The target is a PaREP1 family protein from Staphylothermus.

Target sequence: MPKIIKNIDKIIHHLRLALGKMEVARNAYKKHKQTRGLDMLTIVSALHGIPINHAILAEIYISSSNKEIDKSIKLLSKLEKNLLKNNQALHARYRKDLLELMNLMQLARNTSSIEEKYEIISRTISELSEFRNALEKYNI

Starting binder sequence: NFKFSEKKQKLAARLAKALERWVDDQDDEEKAEKSFKKLRKAARDFFGDNDGAVNAFLDAVRDVAQ

In silico complex, binder last:
């Protein structure tokens, strides 16, 4: 498998992990709202003096999702540098696509709404998959 | 709103950190298994061998992950 395609698949992998962690965060917030914070986790924790509840669990999953997005950003940066170094013509052709992907990843990283963040990550995966398909032609 | 003893505060911080680590490791079964064992130990240290509280806490945390 060409090196650039392997690197794209690695980026997609981390974004899929980020997406899954946002799904768990959504479910944790859903449980928090449904119980109004009066669930067994919150009650047991409060009785023993620990401030862990489903909203805190959701924030932990969001933070973990951000770590995966950060890995994706670093990998995309490396991919762009390698493409520029090894194939300037191809880099010039896809420069706008690479910029849009980076902008989407940065937007996902800086979005606090679970629903918006999930949507942006999902869109980034779709755009990256299209970019992958376009690059398969060049066998690089 | 809660006042912890200094010892209880340290155990709570260790428990929170163990939880964060376990969440980060969930994409790797070997890492997650190791992290969960450490999470269980941190919970036992905090809840003082109250197995009912430890199990209720861990079950609730795992339920969110699934």
């Amino acid at each position: 498998m060409p090196k650039i395609i392997k690197n794209i698949d690695k980026i997609i992998h981390h974004l899929r992990l980020a997406l899954g962690k946002m799904e768990v965060a959504r479910n944790a917030y859903k449980k928090h709202k449904q119980t109004r914070g009066l669930d067994m986790l919150t009650i047991v924790s409060a009785l023993h003096g620990i401030p862990i509840n489903h909203a805190i669990l959701a924030e932990i999953y969001i933070s973990s999702s951000n770590k995966e997005i950060d890995k994706s950003i670093k990998l995309l940066s490396k991919l762009e540098k390698n493409l520029l170094k090894n194939n300037q013509a191809l880099h010039a052709r896809y420069r706008k696509d690479l910029l849009e992907l980076m902008n989407l990843m940065q937007l996902a990283r800086n979005t606090s709404s679970i629903e918006e963040k999930y949507e942006i990550i999902s869109r980034t995966i779709s755009e990256l998959s299209e970019f992958r398909n376009a690059l398969e032609k060049y066998n690089i | 709103n809660f006042k912890f003893s200094e010892k209880k505060q340290k155990l709570a911080a260790r428990l929170a950190k163990a939880l964060e680590r376990w969440v980060d490791d969930q994409d790797d079964e070997e890492k997650a298994e190791k992290s969960f064992k450490k999470l269980r130990k941190a919970a036992r240290d905090f809840f003082g061998d109250n197995d009912g509280a430890v199990n209720a806490f861990l079950d609730a945390v795992r339920d969110v992950a699934q």

All structures and binding outcomes here are computed predictions, and none has been measured experimentally.

## Candidate 1

L19E/A65W is predicted to impair binding, so the starting design remains the template. In helix 1, the binder's L19 rests against target I52, L57 and I60, while A65 in helix 3 only grazes target V24 and Y61. The variant has no reliable placement. Burying a carboxylate among aliphatic side chains is probably costly, though the bulky tryptophan may contribute.

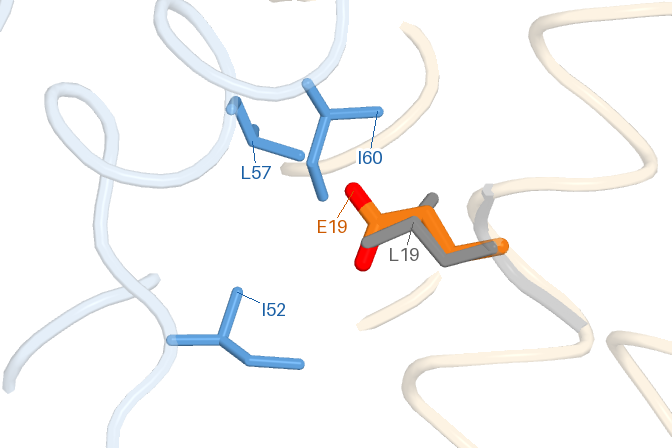
L19E overlaid on the template's pose beside target I52, L57 and I60, with the old side chain gray, the new one orange and target residues blue. The close-ups each come from a single predicted structure, whose polar contacts are dashed; only those that persist from model to model count as bonds in the text.

## Candidate 2

K41A/A65L is predicted to improve binding and becomes the template. Binder position 41, in helix 2, makes no persistent target contact with either side chain. L65 packs against target V24, which alanine hardly reached, and the binder's V64 joins it there. Better coverage of this nonpolar spot is the likely gain, although neither replacement is tested alone.

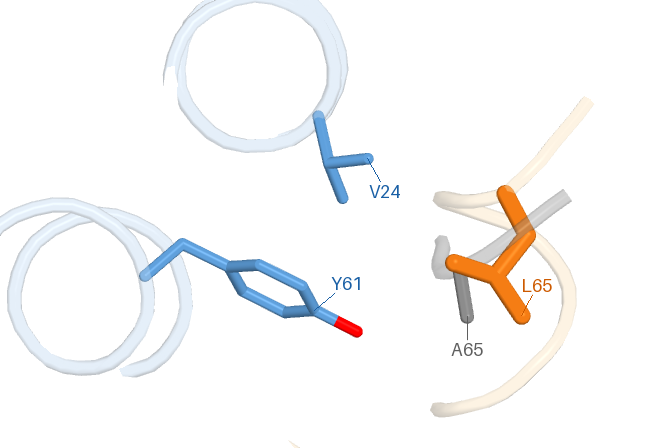
A65L with target V24 and Y61.

## Candidate 3

The predicted effect of A53S/D63E, both in helix 3, is negative. Serine, like alanine, only brushes target V44 and H48, and glutamate keeps the aspartate's packing and salt bridge with target K31. The binder's A60 even gains contact with target M40, so the contacts do not explain the decline.

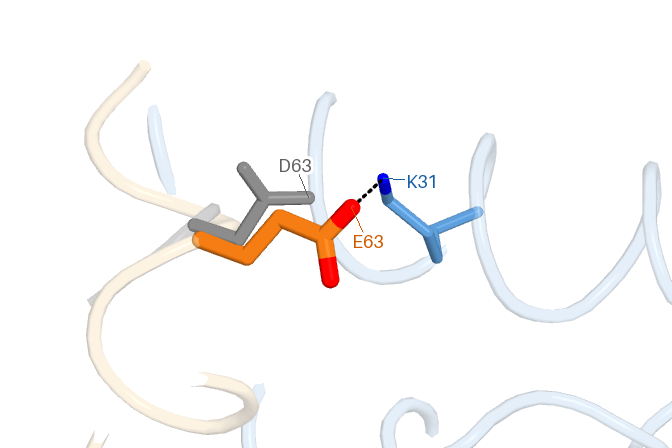
D63E with target K31.

## Candidate 4

N50D/D59N/V61I is disfavored by the calculation. Binder loop position 50 still only skims target H48, and position 59 stays off the interface. I61 now packs against target L57, which valine scarcely met, but the binder's D27 loses a salt bridge to target K21. That loss may outweigh the added packing.

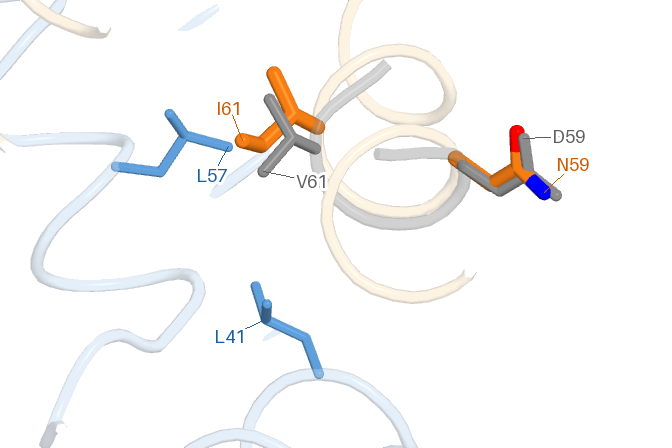
V61I and D59N with target L41 and L57.

## Candidate 5

W22M/A56I is predicted to be strongly deleterious. Both original side chains are marginal at the interface, the binder's W22 near target Y61 and its A56 near target M40 and V44, yet the variant cannot be docked with confidence. The tryptophan may support the binder's own fold, but this pair cannot separate the two effects.

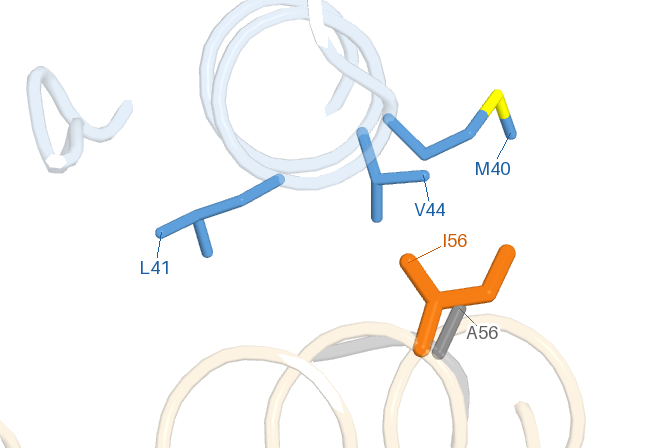
A56I with target M40, L41 and V44.

## Candidate 6

F4L/L11H/A56I is predicted to be beneficial, and all three replacements enter the template. In helix 1, L4 keeps the phenylalanine's contact with target G49 but gives up H48, and position 11 remains away from the target. I56 now reaches target M40 and V44, a plausible gain from a larger hydrophobic side chain.

Elsewhere, binder V64 picks up target Y61, while binder L19 loses target I52 and binder D27 loses its bridge to target K21. Since isoleucine is accommodated here, W22M becomes the likelier cause of the previous result.

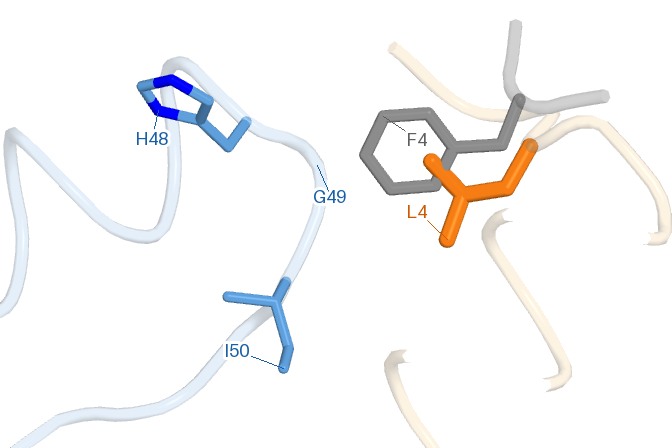
F4L with target H48, G49 and I50.

## Candidate 7

F47D/F57V is predicted to impair binding severely. In the template, F47 of helix 2 lies against target V44 and H48, and F57 of helix 3 against target L41 and I52. With one ring exchanged for a charge and the other for a small side chain, no dependable complex emerges, presumably because too much nonpolar surface is gone.

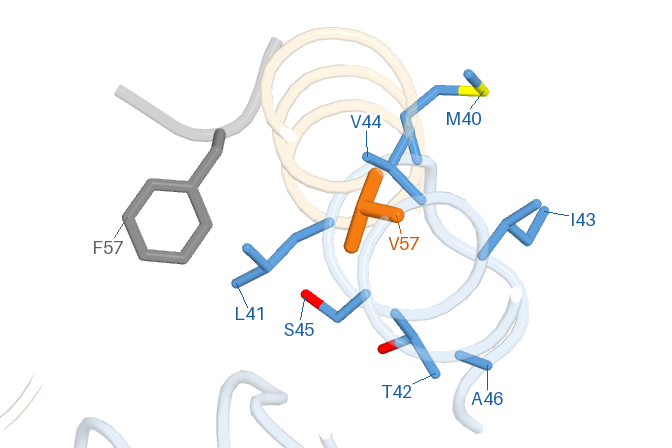
F57V overlaid on the template's pose, with target residues M40 through A46.

## Candidate 8

The calculation strongly disfavors K8I/A60K/D63H. The binder's K8 and D63 make only glancing contact with target H48 and K31, respectively, whereas its A60 sits against target L41. The variant's pose is uncertain. A long, charged lysine in the alanine's place is a natural suspect, though losing the acid near target K31 could also matter.

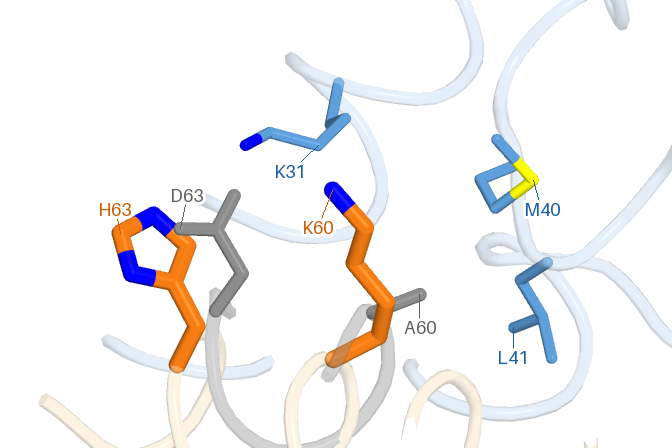
A60K and D63H with target K31, M40 and L41.

## Candidate 9

A12Y/I56L is predicted to be neutral, and the template is kept. Y12 in helix 1 extends the alanine's contact with target I50 to I52, and L56 covers target M40 and V44 as isoleucine does. Binder K8 also gains a hydrogen bond to the backbone of target H48. Both positions seem tolerant, but the extra contacts bring no evident benefit.

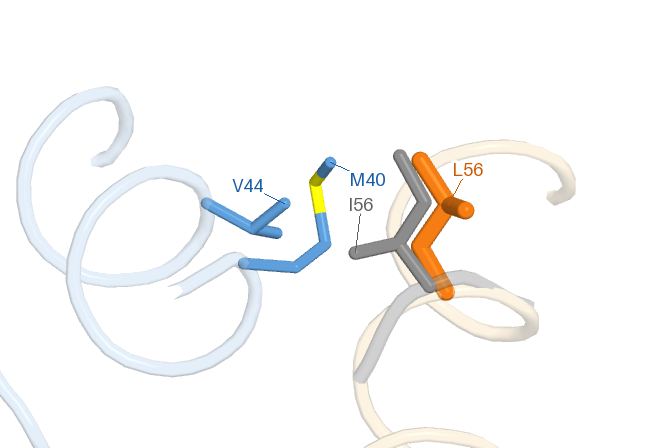
I56L with target M40 and V44.

## Candidate 10

For A53Y/D63K/V64P, the predicted effect is strongly negative. Y53 packs against target V44 and H48, which alanine hardly reached, but K63 loses even the aspartate's light contact with target K31, as might be expected of like charges. P64 keeps target A28 and trades V24 and Y61 for L57, while binder V23 loses a backbone hydrogen bond to target K21. Proline may also distort the end of helix 3.

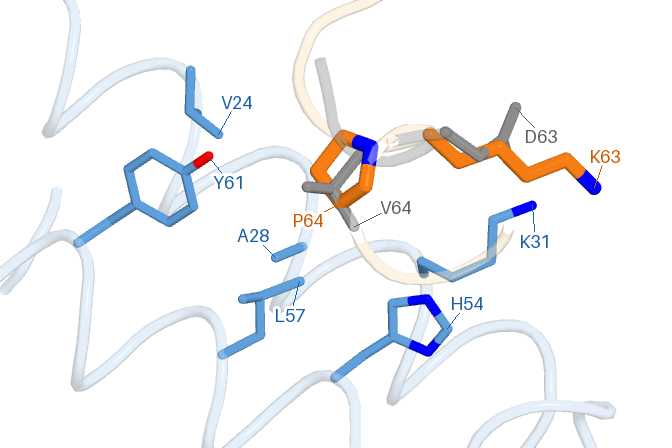
V64P and D63K with target V24, A28, K31, H54, L57 and Y61.

## Candidate 11

I56V/F57N is predicted to be highly deleterious. These neighbors in helix 3 normally cover target M40, V44, L41 and I52, and the variant finds no trustworthy binding position. Valine is a modest trim, so the small, polar asparagine replacing an aromatic ring is the more probable cause.

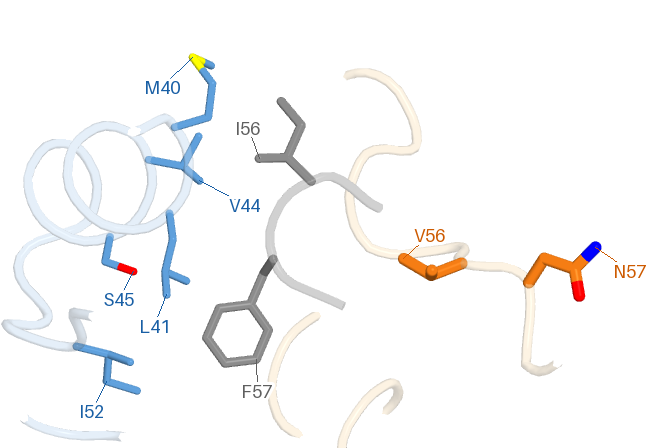
F57N and I56V overlaid on the template's pose, with target M40, L41, V44, S45 and I52.

## Candidate 12

V23L/F47Y is strongly disfavored by the calculation. The binder's V23 fits against target I60 and Y61, with a backbone hydrogen bond to K21, and its F47 meets target V44 and H48. Both replacements are conservative, yet the model can no longer place the binder reliably. At least one site may lack room for an extra methylene or hydroxyl.

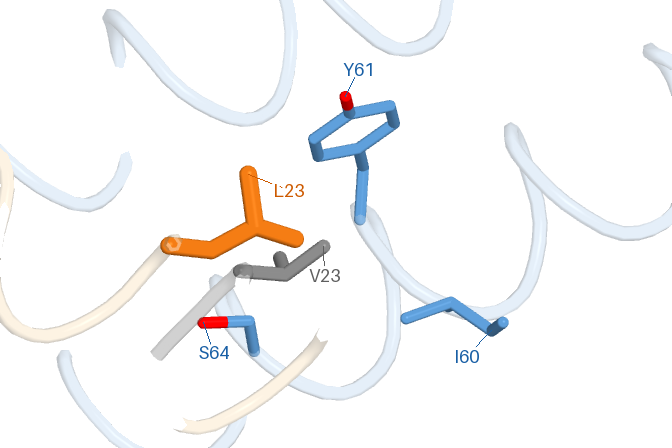
V23L with target I60, Y61 and S64.

## Candidate 13

F46A/A53S is predicted to improve binding greatly, giving a new template. In helix 2, A46 retains the phenylalanine's contact with target I50 but releases H48. S53 now packs against that histidine and hydrogen-bonds to it, where alanine had little contact. Binder K8 bonds to the same histidine's backbone, binder L15 gains target I52, binder F47 shifts from target V44 to S45, and binder V64 leaves target Y61.

The same serine made no such bond in candidate 3, where F46 was present. Removing the ring may let target H48 settle against polar partners, although the two templates also differ elsewhere.

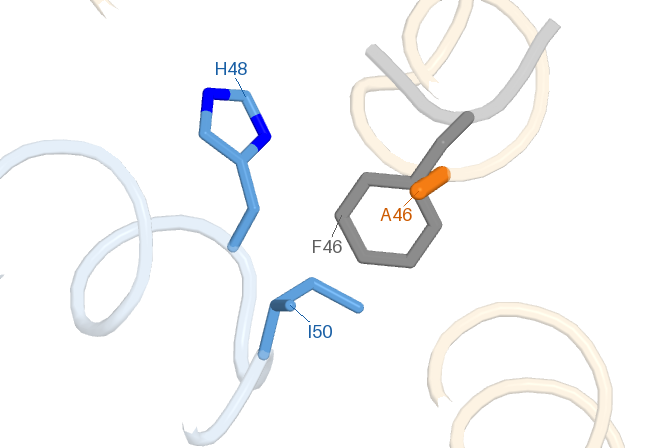
F46A with target H48 and I50.

## Candidate 14

D24W/F47H has a strongly negative predicted effect. In helix 1, the binder's D24 hydrogen-bonds to target S64 and forms a salt bridge with K67, and tryptophan cannot replace that charge pairing. Histidine is smaller and more polar than the binder's F47, which covers target S45, H48 and I50. Either change could explain why no convincing complex is found.

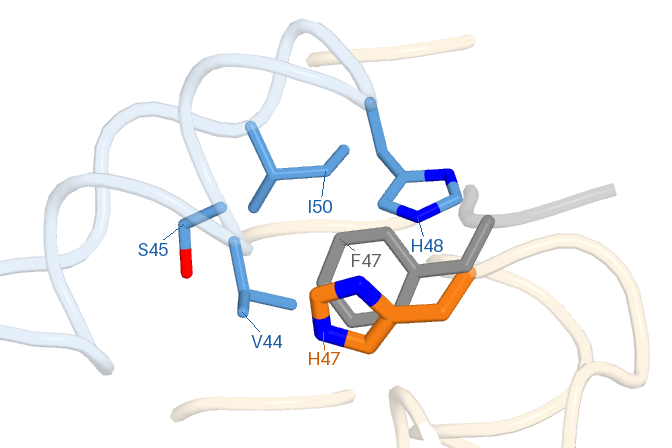
F47H with target V44, S45, H48 and I50.

## Candidate 15

F57T/L65W is predicted to impair binding sharply. Threonine removes the ring that spans target L41 and I52, and tryptophan adds bulk where leucine fits against target V24 and Y61. The binder's placement becomes unreliable, as it did in earlier candidates that shrank position 57 or put tryptophan at 65, so both are suspect.

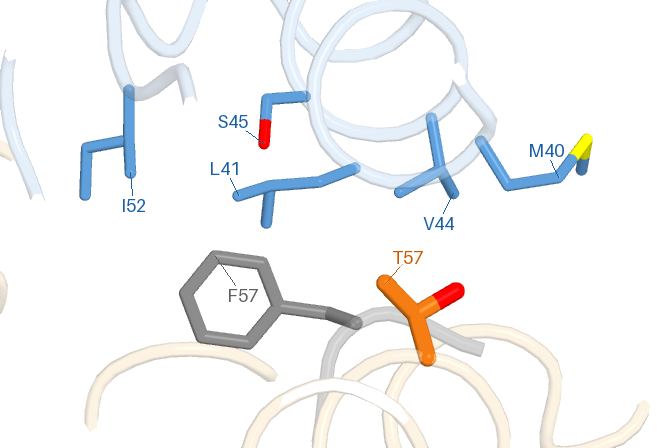
F57T overlaid on the template's pose, with target M40, L41, V44, S45 and I52.

## Candidate 16

N50D/V64D leaves predicted binding about the same and is not carried forward. D50 adds a hydrogen bond to the packing that asparagine makes with target H48. D64 keeps target A28 and gives up V24 and L57, but forms a salt bridge with K31 and a hydrogen bond to H54. These polar partners plausibly compensate for the lost hydrophobic contact.

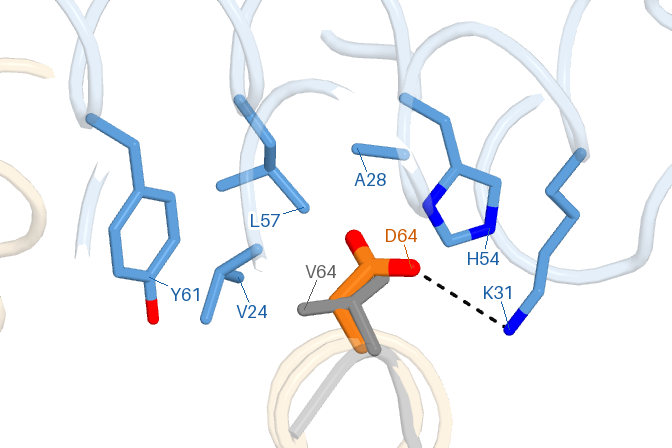
V64D with target V24, A28, K31, H54, L57 and Y61.

## Candidate 17

L19P/Q26N/S53A is predicted to be very deleterious. In the template, L19 packs against target L57 and I60, while Q26 and S53 hydrogen-bond to target Y61 and H48, respectively. The variant yields no credible pose. Proline probably disrupts helix 1, the shorter asparagine may not reach its partner, and alanine lacks the serine's hydroxyl.

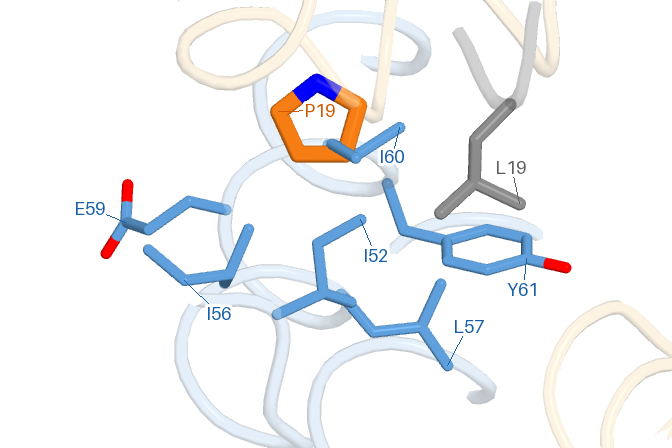
L19P overlaid on the template's pose, with target I52, I56, L57, E59, I60 and Y61.

## What the target wants

The best design is candidate 13, which carries F4L/L11H/K41A/F46A/A53S/A56I/A65L. Its interface is modelled with confidence, and it is predicted to bind far better than the starting design.

Final binder sequence: NFKLSEKKQKHAARLAKALERWVDDQDDEEKAEKSFKKLRAAARDAFGDNDGSVNIFLDAVRDVLQ

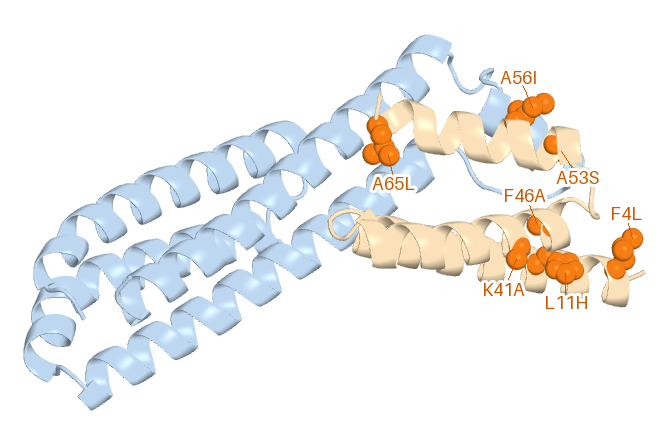
The final complex, with the target pale blue, the binder pale orange and side chains that differ from the start shown as orange spheres.

The predictions favor a closely fitted hydrophobic center. Binder L19 and V23 cover target L57, I60 and Y61, binder F57 spans target L41 and I52, and binder F47 lies across target S45, H48 and I50. Medium aliphatic side chains extend this surface, with isoleucine or leucine at binder position 56 against target M40 and V44, and leucine at 65 against target V24 and Y61. Alanine suits position 60, opposite target L41.

Around target H48, the calculation prefers a small residue at binder position 46 together with a hydrogen-bonding serine at 53. At the edges, the best design retains D24 for target S64 and K67, Q26 for target Y61, and D63 for target K31. Binder position 64 appears to accept either valine or aspartate.

The predictions argue against charges in the hydrophobic center, prolines in the binder's helices, tryptophan at 65, and replacing the binder's W22, F47 or F57. Because the replacements were always made in combination, these preferences are inferences, best supported at positions 47 and 57, where every variant tried lowers predicted binding sharply.